The target is ribonuclease P protein component 1 from Aeropyrum pernix: MKGRRPSHRRQLIPPLLTGLRVKVLAHSDPSLEGLEGWVVVEEARSLRILTLEGRVSTVLKDLAVIEVEAPGGEYIRISGRVLIGNPLDRVKEYRWRVSRRCRSSSRLKT

The starting binder is a nanobody (VHH): EVQLVESGGGLVQPGGSLTLSCAASGSDTPIYFMAWYRQAPGKKRELVAGIFSSGIALYMDSVKGRFTISRDNAKNSVYLQMNSLRAEDTAVYYCAAIALSSGSGTDFTFYWGQGTLVTVSS

Structure prediction before any mutation:
């Protein structure tokens, strides 16, 4: 939506979180704050996170703010409410934004 | 009931290589996700690498480019090729597995192996 606000760093939410490293920055359940690991299962309203210490925790998306390591290595802070819904719709939006951003950025770099 | 048996640990010089193996028994289908953890003396257990039944592999930054995880779905086995070993890689390495009990992925069981010692020392 607001492509001009973070001009070079427009927040592209990864279309699928499975396989990405995450950290729970804030949660309504304080025992989940600071939880870090890899998303091993992404469901419509929750994430299953394999922790660095070897547990699997379930984190409800709409109760959390998470930090996600994007495929490019940058960390993105995301409200879990933004991630609720059909992953296919997020895949389409991500591919659309990446395609447009890469082409525009490359031509305007100079 | 899934059981995991690790092998391949040992003593190796810095810069050397080892291959760890983990065989899972007790499942008729490929295990959804398999991983290696390690625990050095006096430190917390830490995730090293993981691999989905699809073959997609994940690595912690400290081992990227040096370690390669792979699997054989027919045998339900996972392997960790460790190259360019350093003293800080010395640890007990544990195989771990996540088996899904339903198609939705809402039920799962987490399993650990007994561990295999890797010592990197001159």
């Amino acid at each position: 939506m607001k492509g001009r606000r973070p001009s070079h760093r427009r927040q592209l939410i990864p279309p699928l979180l499975t396989g990405l490293r995450v950290k729970v920055l804030a949660h309504s359940d304080p025992s989940l704050e600071g939880l870090e690991g890899w998303v091993v299962v992404e469901e419509a309203r929750s994430l299953r996170i394999l922790t660095l210490e070897g547990r699997v925790s379930t984190v409800l998306k709409d109760l959390a703010v998470i930090e996600v390591e994007a495929p490019g290595g940058e960390y993105i802070r995301i409200s879990g409410r933004v991630l609720i819904g059909n992953p296919l719709d997020r895949v389409k939006e991500y591919r659309w934004r990446v395609s447009r951003r890469c082409r525009s950025s490359s031509r305007l770099k100079t | 009931e899934v059981q995991l048996v690790e092998s391949g640990g040992g003593l190796v010089q810095p810069g050397g290589s080892l291959t760890l193996s983990c065989a899972a028994s007790g499942s008729d289908t490929p295990i959804y996700f398999m991983a290696w953890y390690r625990q050095a003396p006096g430190k917390k257990r830490e995730l090293v690498a993981g691999i989905f039944s699809s073959g997609i592999a994940l690595y912690m930054d400290s081992v990227k480019g040096r370690f390669t995880i792979s699997r054989d779905n027919a045998k339900n086995s996972v392997y960790l090729q460790m190259n360019s070993l350093r003293a800080e890689d010395t640890a007990v390495y544990y195989c771990a597995a996540i088996a899904l009990s339903s198609g939705s992925g809402t039920d799962f069981t987490f399993y650990w192996g007994q561990g295999t010692l890797v010592t990197v020392s001159s």

Residues are numbered sequentially along each chain, not by an antibody scheme. Every structure and outcome described here is a computed prediction, and none has been verified by measurement.

The site lies mostly on the target's strands. Target Trp38, Val40, Val41, Leu50, Leu52 and Val56 offer nonpolar surface, while Arg21, Glu43 and Arg48 add charge. The nanobody meets it with all three CDRs and its framework. Binder Tyr32, Tyr37, Leu47 and Arg45 form hydrogen bonds to the target backbone at Val40, Thr51, Leu52 and Glu53, respectively. Each variant mutates the best binder so far, called the incumbent, and is compared with it.

The first variant examines Phe108Leu in CDR3, where the phenyl ring rests against target Arg48 and Val56. Predicted binding is probably diminished, and the starting design stays. Leucine reaches the same partners, but the binder shifts, and its Tyr32 and Tyr37 lose their hydrogen bonds to the target backbone. Any cost may therefore arise away from the mutated site.

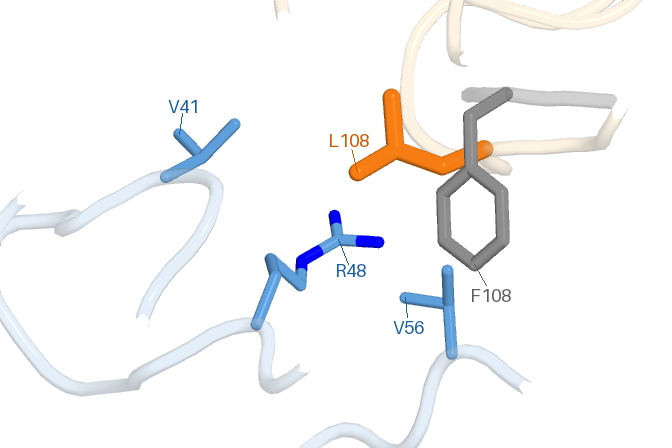
Phe108Leu is shown with the old side chain in gray, the new one in orange, and target Val41, Arg48 and Val56 in blue. These views use one predicted model apiece and draw its polar contacts as dashes; only those that persist from model to model count as bonds in the text.

Leu100Tyr, at a CDR3 position with no stable target contact, is next paired with Phe108Leu, which again removes the ring beside target Arg48 and Val56. Binding is expected to decrease, though with some doubt, and the pair is set aside. Tyr100 only grazes target Val41, and Leu108 retains only target Arg48. Binder Ile98 leaves target Val40 and Val56, and binder Tyr37 loses its hydrogen bond. A new salt bridge from binder Asp61 to target Arg21 apparently does not compensate.

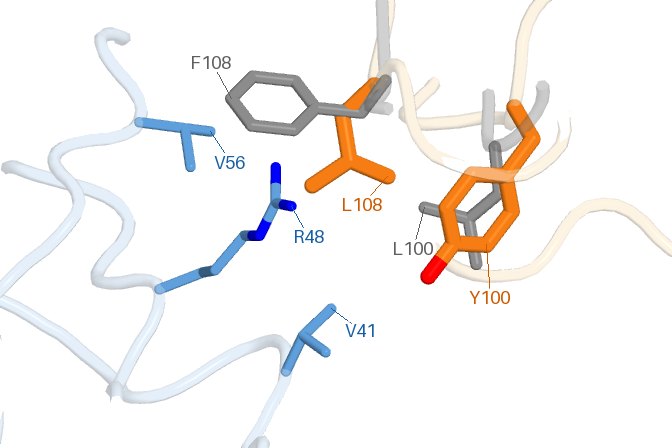
Phe108Leu and Leu100Tyr are shown with target Val41, Arg48 and Val56.

Leu58Ile, Ala99Glu and Phe110Leu come together. Leu58 in CDR2 lies against target Gly19 and Trp38. In CDR3, Ala99 has no lasting partner, while Phe110 covers target Leu50, Gly54 and Val56. The combination is predicted to make a better binder and becomes the incumbent. Ile58 keeps both partners, Glu99 finds none, and Leu110 merely brushes target Gly54. Binder Ile98 loses target Val56, while binder Asp61 gains the salt bridge to target Arg21. That ion pair may help, but the contacts do not readily explain the gain, and no single mutation can be credited.

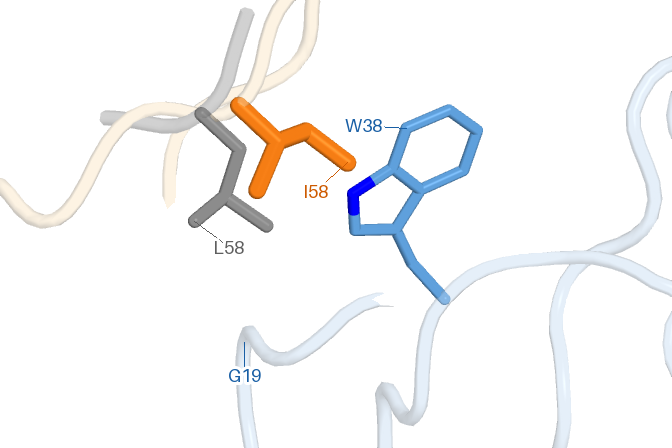
Leu58Ile is shown with target Gly19 and Trp38.

Phe108Gln and Leu110Val replace the ring against target Arg48 and Val56 and the leucine skimming target Gly54. The pair is modelled as roughly affinity-neutral and is not kept. Gln108 lies along target Val41 and Arg48, and Val110 lightly meets target Gly54 and Val56. Binder Leu100 gains target Val41, while binder Ile58 and Ile98 lose target Gly19 and Val40, respectively. Packing seems to be redistributed without net benefit.

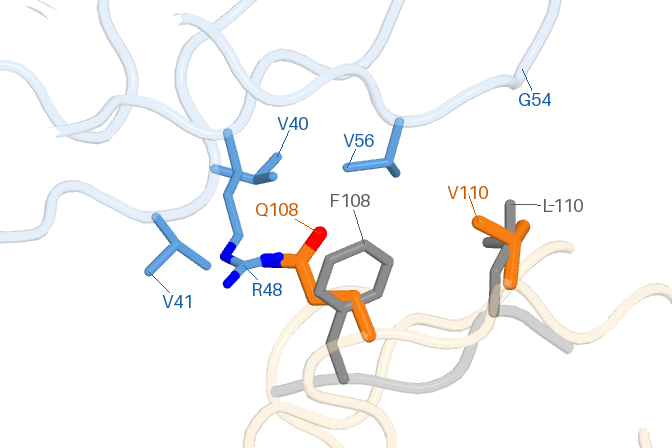
Phe108Gln and Leu110Val are shown with target Val40, Val41, Arg48, Gly54 and Val56.

Here Thr106Gly is examined, at a CDR3 residue that has no persistent target contact in the incumbent. Computed binding is essentially unaffected, so threonine stays. Glycine makes no stable contact either, and although binder Met60 parts from target Trp38, the threonine side chain appears to contribute little.

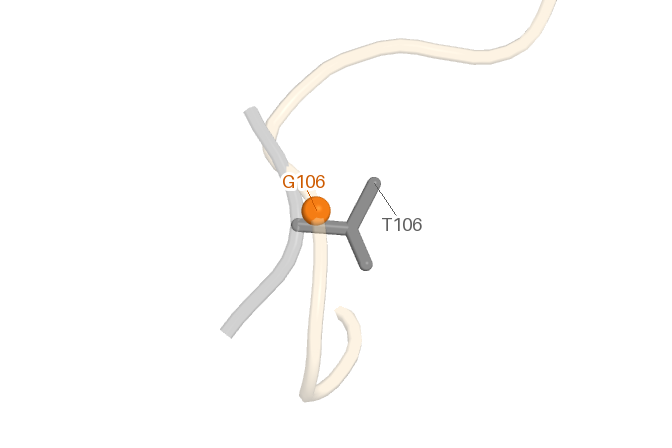
Thr106Gly is shown, with no target residue near enough to draw.

Ser101Asp and Asp107Arg alter the charges of CDR3. Ser101 has no regular partner, whereas Asp107 forms a salt bridge with target Arg48 and also sits near the like charge of target Glu43. Binding is expected to stay about level, and the incumbent stands. Asp101 remains unengaged, Arg107 only skims target Arg48, and binder Tyr32 loses its packing against target Val40. With both charges nearby on the target, the reversal plausibly gives up an attraction and a repulsion together.

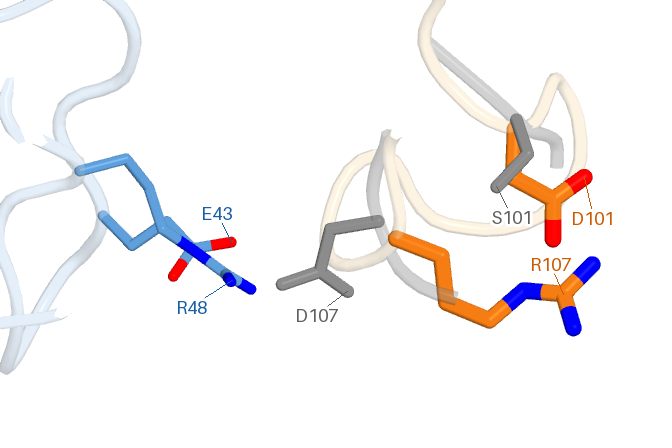
Asp107Arg and Ser101Asp are shown with target Glu43 and Arg48.

The next variant combines Phe33Lys, Phe52Leu and Asp107Gln. Phe33 in CDR1 contacts target Val40 and Leu50, Phe52 in CDR2 covers target Thr18, Gly19 and Val40, and Asp107 pairs with target Arg48. The result is predicted to be a far poorer binder and is dropped. Lys33 meets target Trp38 and Val40 and hydrogen-bonds to the backbone of target Val39 and Val40. Leu52 touches target Gly19 and Trp38, Gln107 disengages, and binder Arg45 loses its bond to target Glu53. Placing a charge on nonpolar surface while removing two rings may cost more than the new hydrogen bonds repay, though the three effects cannot be separated.

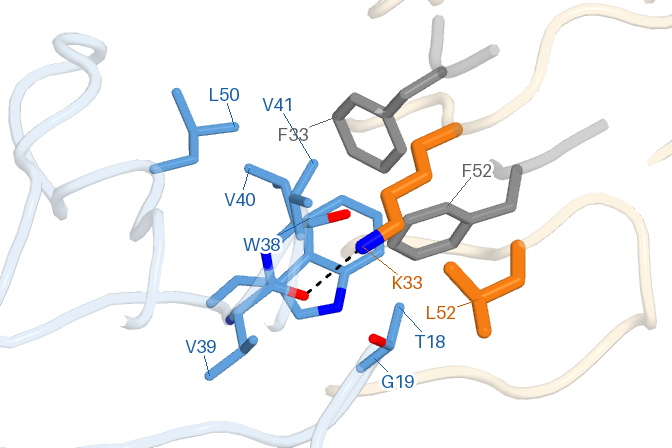
Phe33Lys and Phe52Leu are shown with target Thr18, Gly19, Trp38, Val39, Val40, Val41 and Leu50.

Tyr32Gly, Ile58Val and Ile98Val each shorten a side chain. Tyr32 in CDR1 lies over target Val40 and Val41 and bonds to the Val40 backbone, Ile58 meets target Gly19 and Trp38, and Ile98 in CDR3 meets target Val40. The set is modelled as strongly affinity-reducing and is discarded. Val58 keeps its partners and Val98 moves to target Leu50 and Val56, but Gly32 holds nothing. Loss of the tyrosine is the likeliest cause, although this variant does not isolate it.

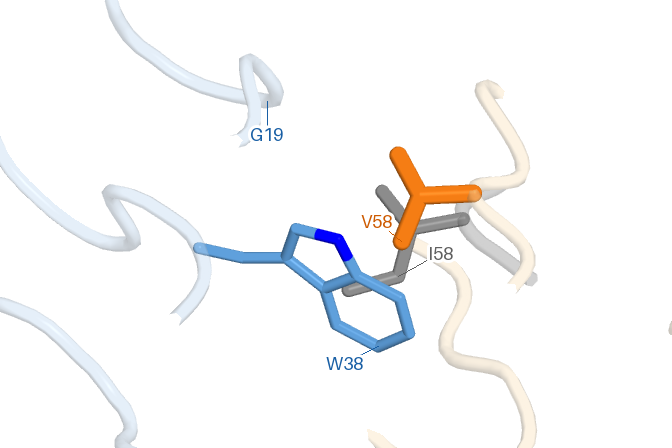
Ile58Val is shown with target Gly19 and Trp38.

Tyr59Ile is examined next, at a CDR2 residue in only glancing contact with target Trp38. Predicted binding is diminished, and tyrosine is retained. Ile59 has no stable contact, binder Ile58 slips from target Gly19, and binder Tyr32 loses its packing against target Val40. Tyr59 may act indirectly, by supporting the residues that do meet the target.

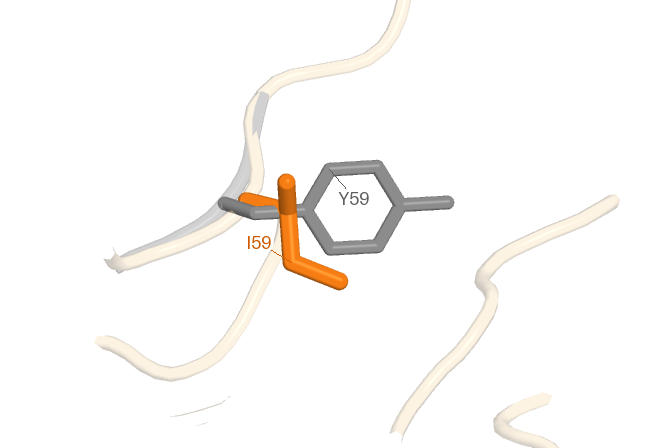
Tyr59Ile is shown, with no target residue close enough to include.

Tyr32Leu alone replaces the residue that covers target Val40 and Val41 and bonds to the Val40 backbone. Binding is expected to fall far below that of the incumbent, which remains in place. Leu32 just reaches target Val41 and makes no hydrogen bond. Binder Arg45 also loses its bond to target Glu53, and binder Ile98 trades target Val40 for Val56. In this background, the tyrosine's combination of broad surface and polar bonding seems to anchor the interface.

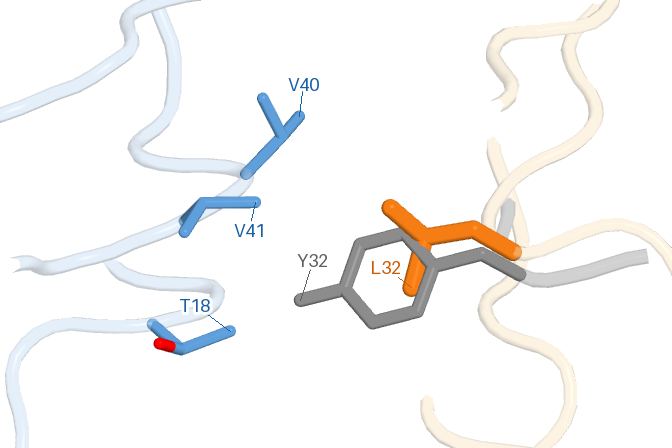
Tyr32Leu is shown with target Thr18, Val40 and Val41.

Phe33Val and Phe108Leu replace two rings, the first against target Val40 and Leu50, the second against target Arg48 and Val56. The pair is predicted to give a better binder and becomes the incumbent. Val33 keeps target Val40, Leu108 settles on target Val41 and Arg48, and binder Ile58 loses target Gly19. Smaller nonpolar groups may let the loops seat more comfortably without introducing a charge, as Lys33 does. Phe108Leu alone is probably unfavorable in the starting design, so either its effect depends on context or Phe33Val outweighs it.

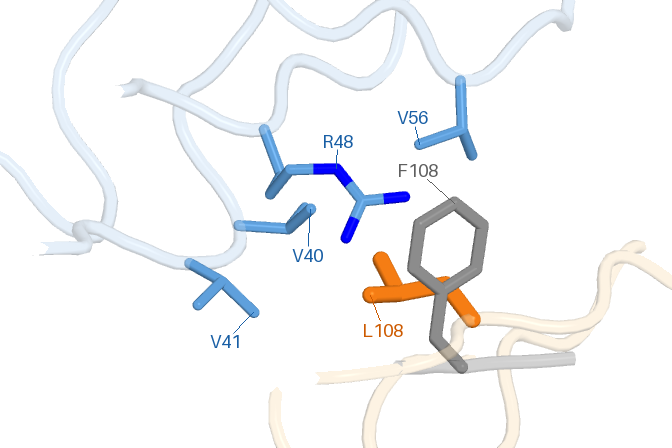
Phe108Leu is shown with target Val40, Val41, Arg48 and Val56.

Tyr32Leu now appears with Ser53Asp and Ile98Leu. Tyr32 still holds target Val40 and Val41, Ser53 in CDR2 has no lasting partner, and Ile98 now spans target Val40, Leu50 and Val56. The variant is modelled as about affinity-neutral and is not adopted. Leu32 and Leu98 each touch only target Val40, and Asp53 stays free. Binder Leu110 takes over contact with target Leu50 from binder Tyr37, and the salt bridge to target Arg21 disappears. These contacts do not explain why losing Tyr32 is tolerated here; the new background or the accompanying mutations may compensate.

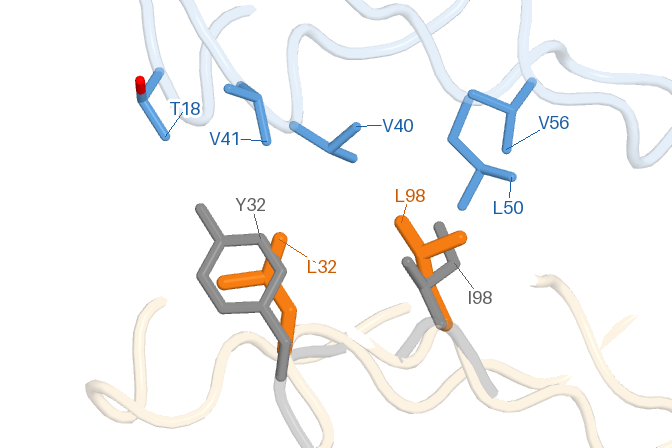
Ile98Leu and Tyr32Leu are shown with target Thr18, Val40, Val41, Leu50 and Val56.

Here Ile58Trp is examined, where the isoleucine now touches only target Trp38. Predicted binding is slightly enhanced, and the mutation is carried forward. Trp58 has the same single partner. A broad aromatic side chain plausibly covers the target's indole a little more fully than a branched aliphatic one.

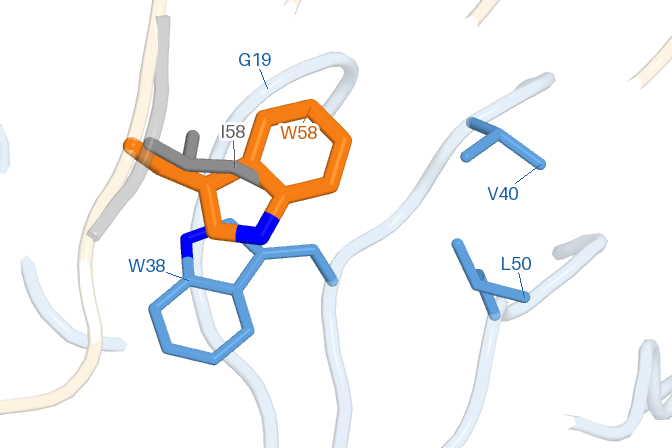
Ile58Trp is shown with target Gly19, Trp38, Val40 and Leu50.

Ala35Tyr enlarges a CDR1 residue in light contact with target Leu50. Binding is expected to decrease relative to the incumbent, and alanine stays. Tyr35 lies against target Leu50 and bonds to the backbone of target Gly54, but binder Tyr37 loses both target Leu50 and its bond to target Thr51, and binder Val33 leaves target Val40. Binder Arg45 gains a bond to target Gly54 while approaching the like charge of target Arg55. The added ring appears to win its contacts by displacing its neighbors.

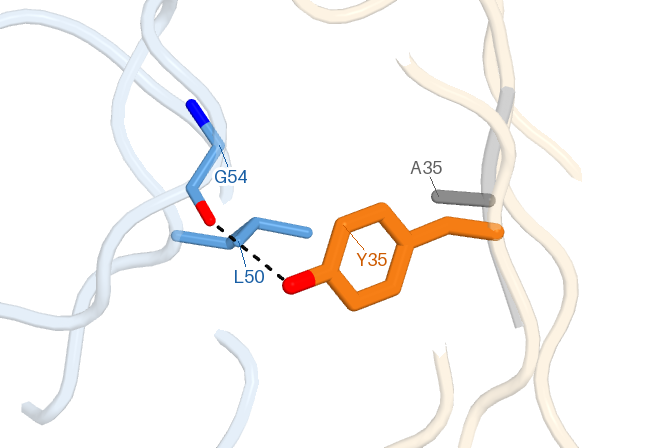
Ala35Tyr is shown with target Leu50 and Gly54.

The best design overall carries Phe33Val, Leu58Trp, Ala99Glu, Phe108Leu and Phe110Leu. It is predicted to bind far better than the starting nanobody, and its interface is modelled with confidence.

Its sequence is: EVQLVESGGGLVQPGGSLTLSCAASGSDTPIYVMAWYRQAPGKKRELVAGIFSSGIAWYMDSVKGRFTISRDNAKNSVYLQMNSLRAEDTAVYYCAAIELSSGSGTDLTLYWGQGTLVTVSS

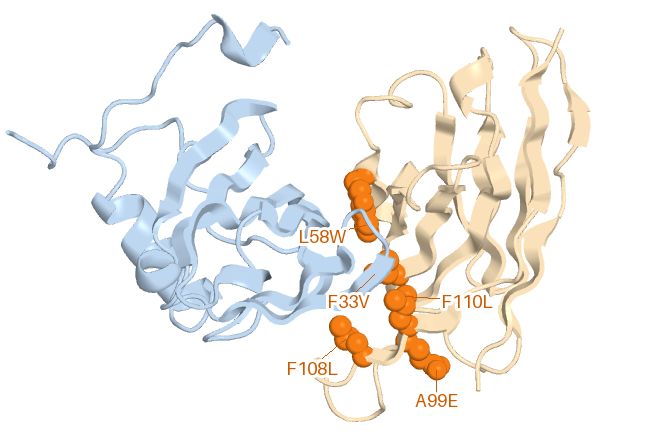
The whole final complex is shown with the target in pale blue, the binder in pale orange, and the side chains that differ from the start as orange spheres.

For this target, the predictions favor nonpolar coverage combined with hydrogen bonds to exposed backbone. The binder's framework supplies much of both: Tyr37, Leu47 and Arg45 bond to target Thr51, Leu52 and Glu53, Trp112 rests on target Gly54, and Asp61 adds a salt bridge to target Arg21. Binder Leu47, Met60 and a hydrophobic residue at 58, with a slight preference for tryptophan over isoleucine, gather around target Trp38. Binder Tyr32, Val33, Phe52 and Ile98 surround target Val40, with tyrosine the safest choice at 32.

The predictions also favor modest aliphatic side chains at binder positions 33, 108 and 110, although these gains appear only in combinations. They favor keeping Ala35 small and retaining Tyr59 despite its scant contact. They argue against shrinking Tyr32 on its own, against lysine at 33 combined with the loss of Phe52 and Asp107, and against bulk that disturbs existing bonds to the target backbone. Trimming binder Thr106 or rearranging the charges at 101 and 107 brings no predicted benefit.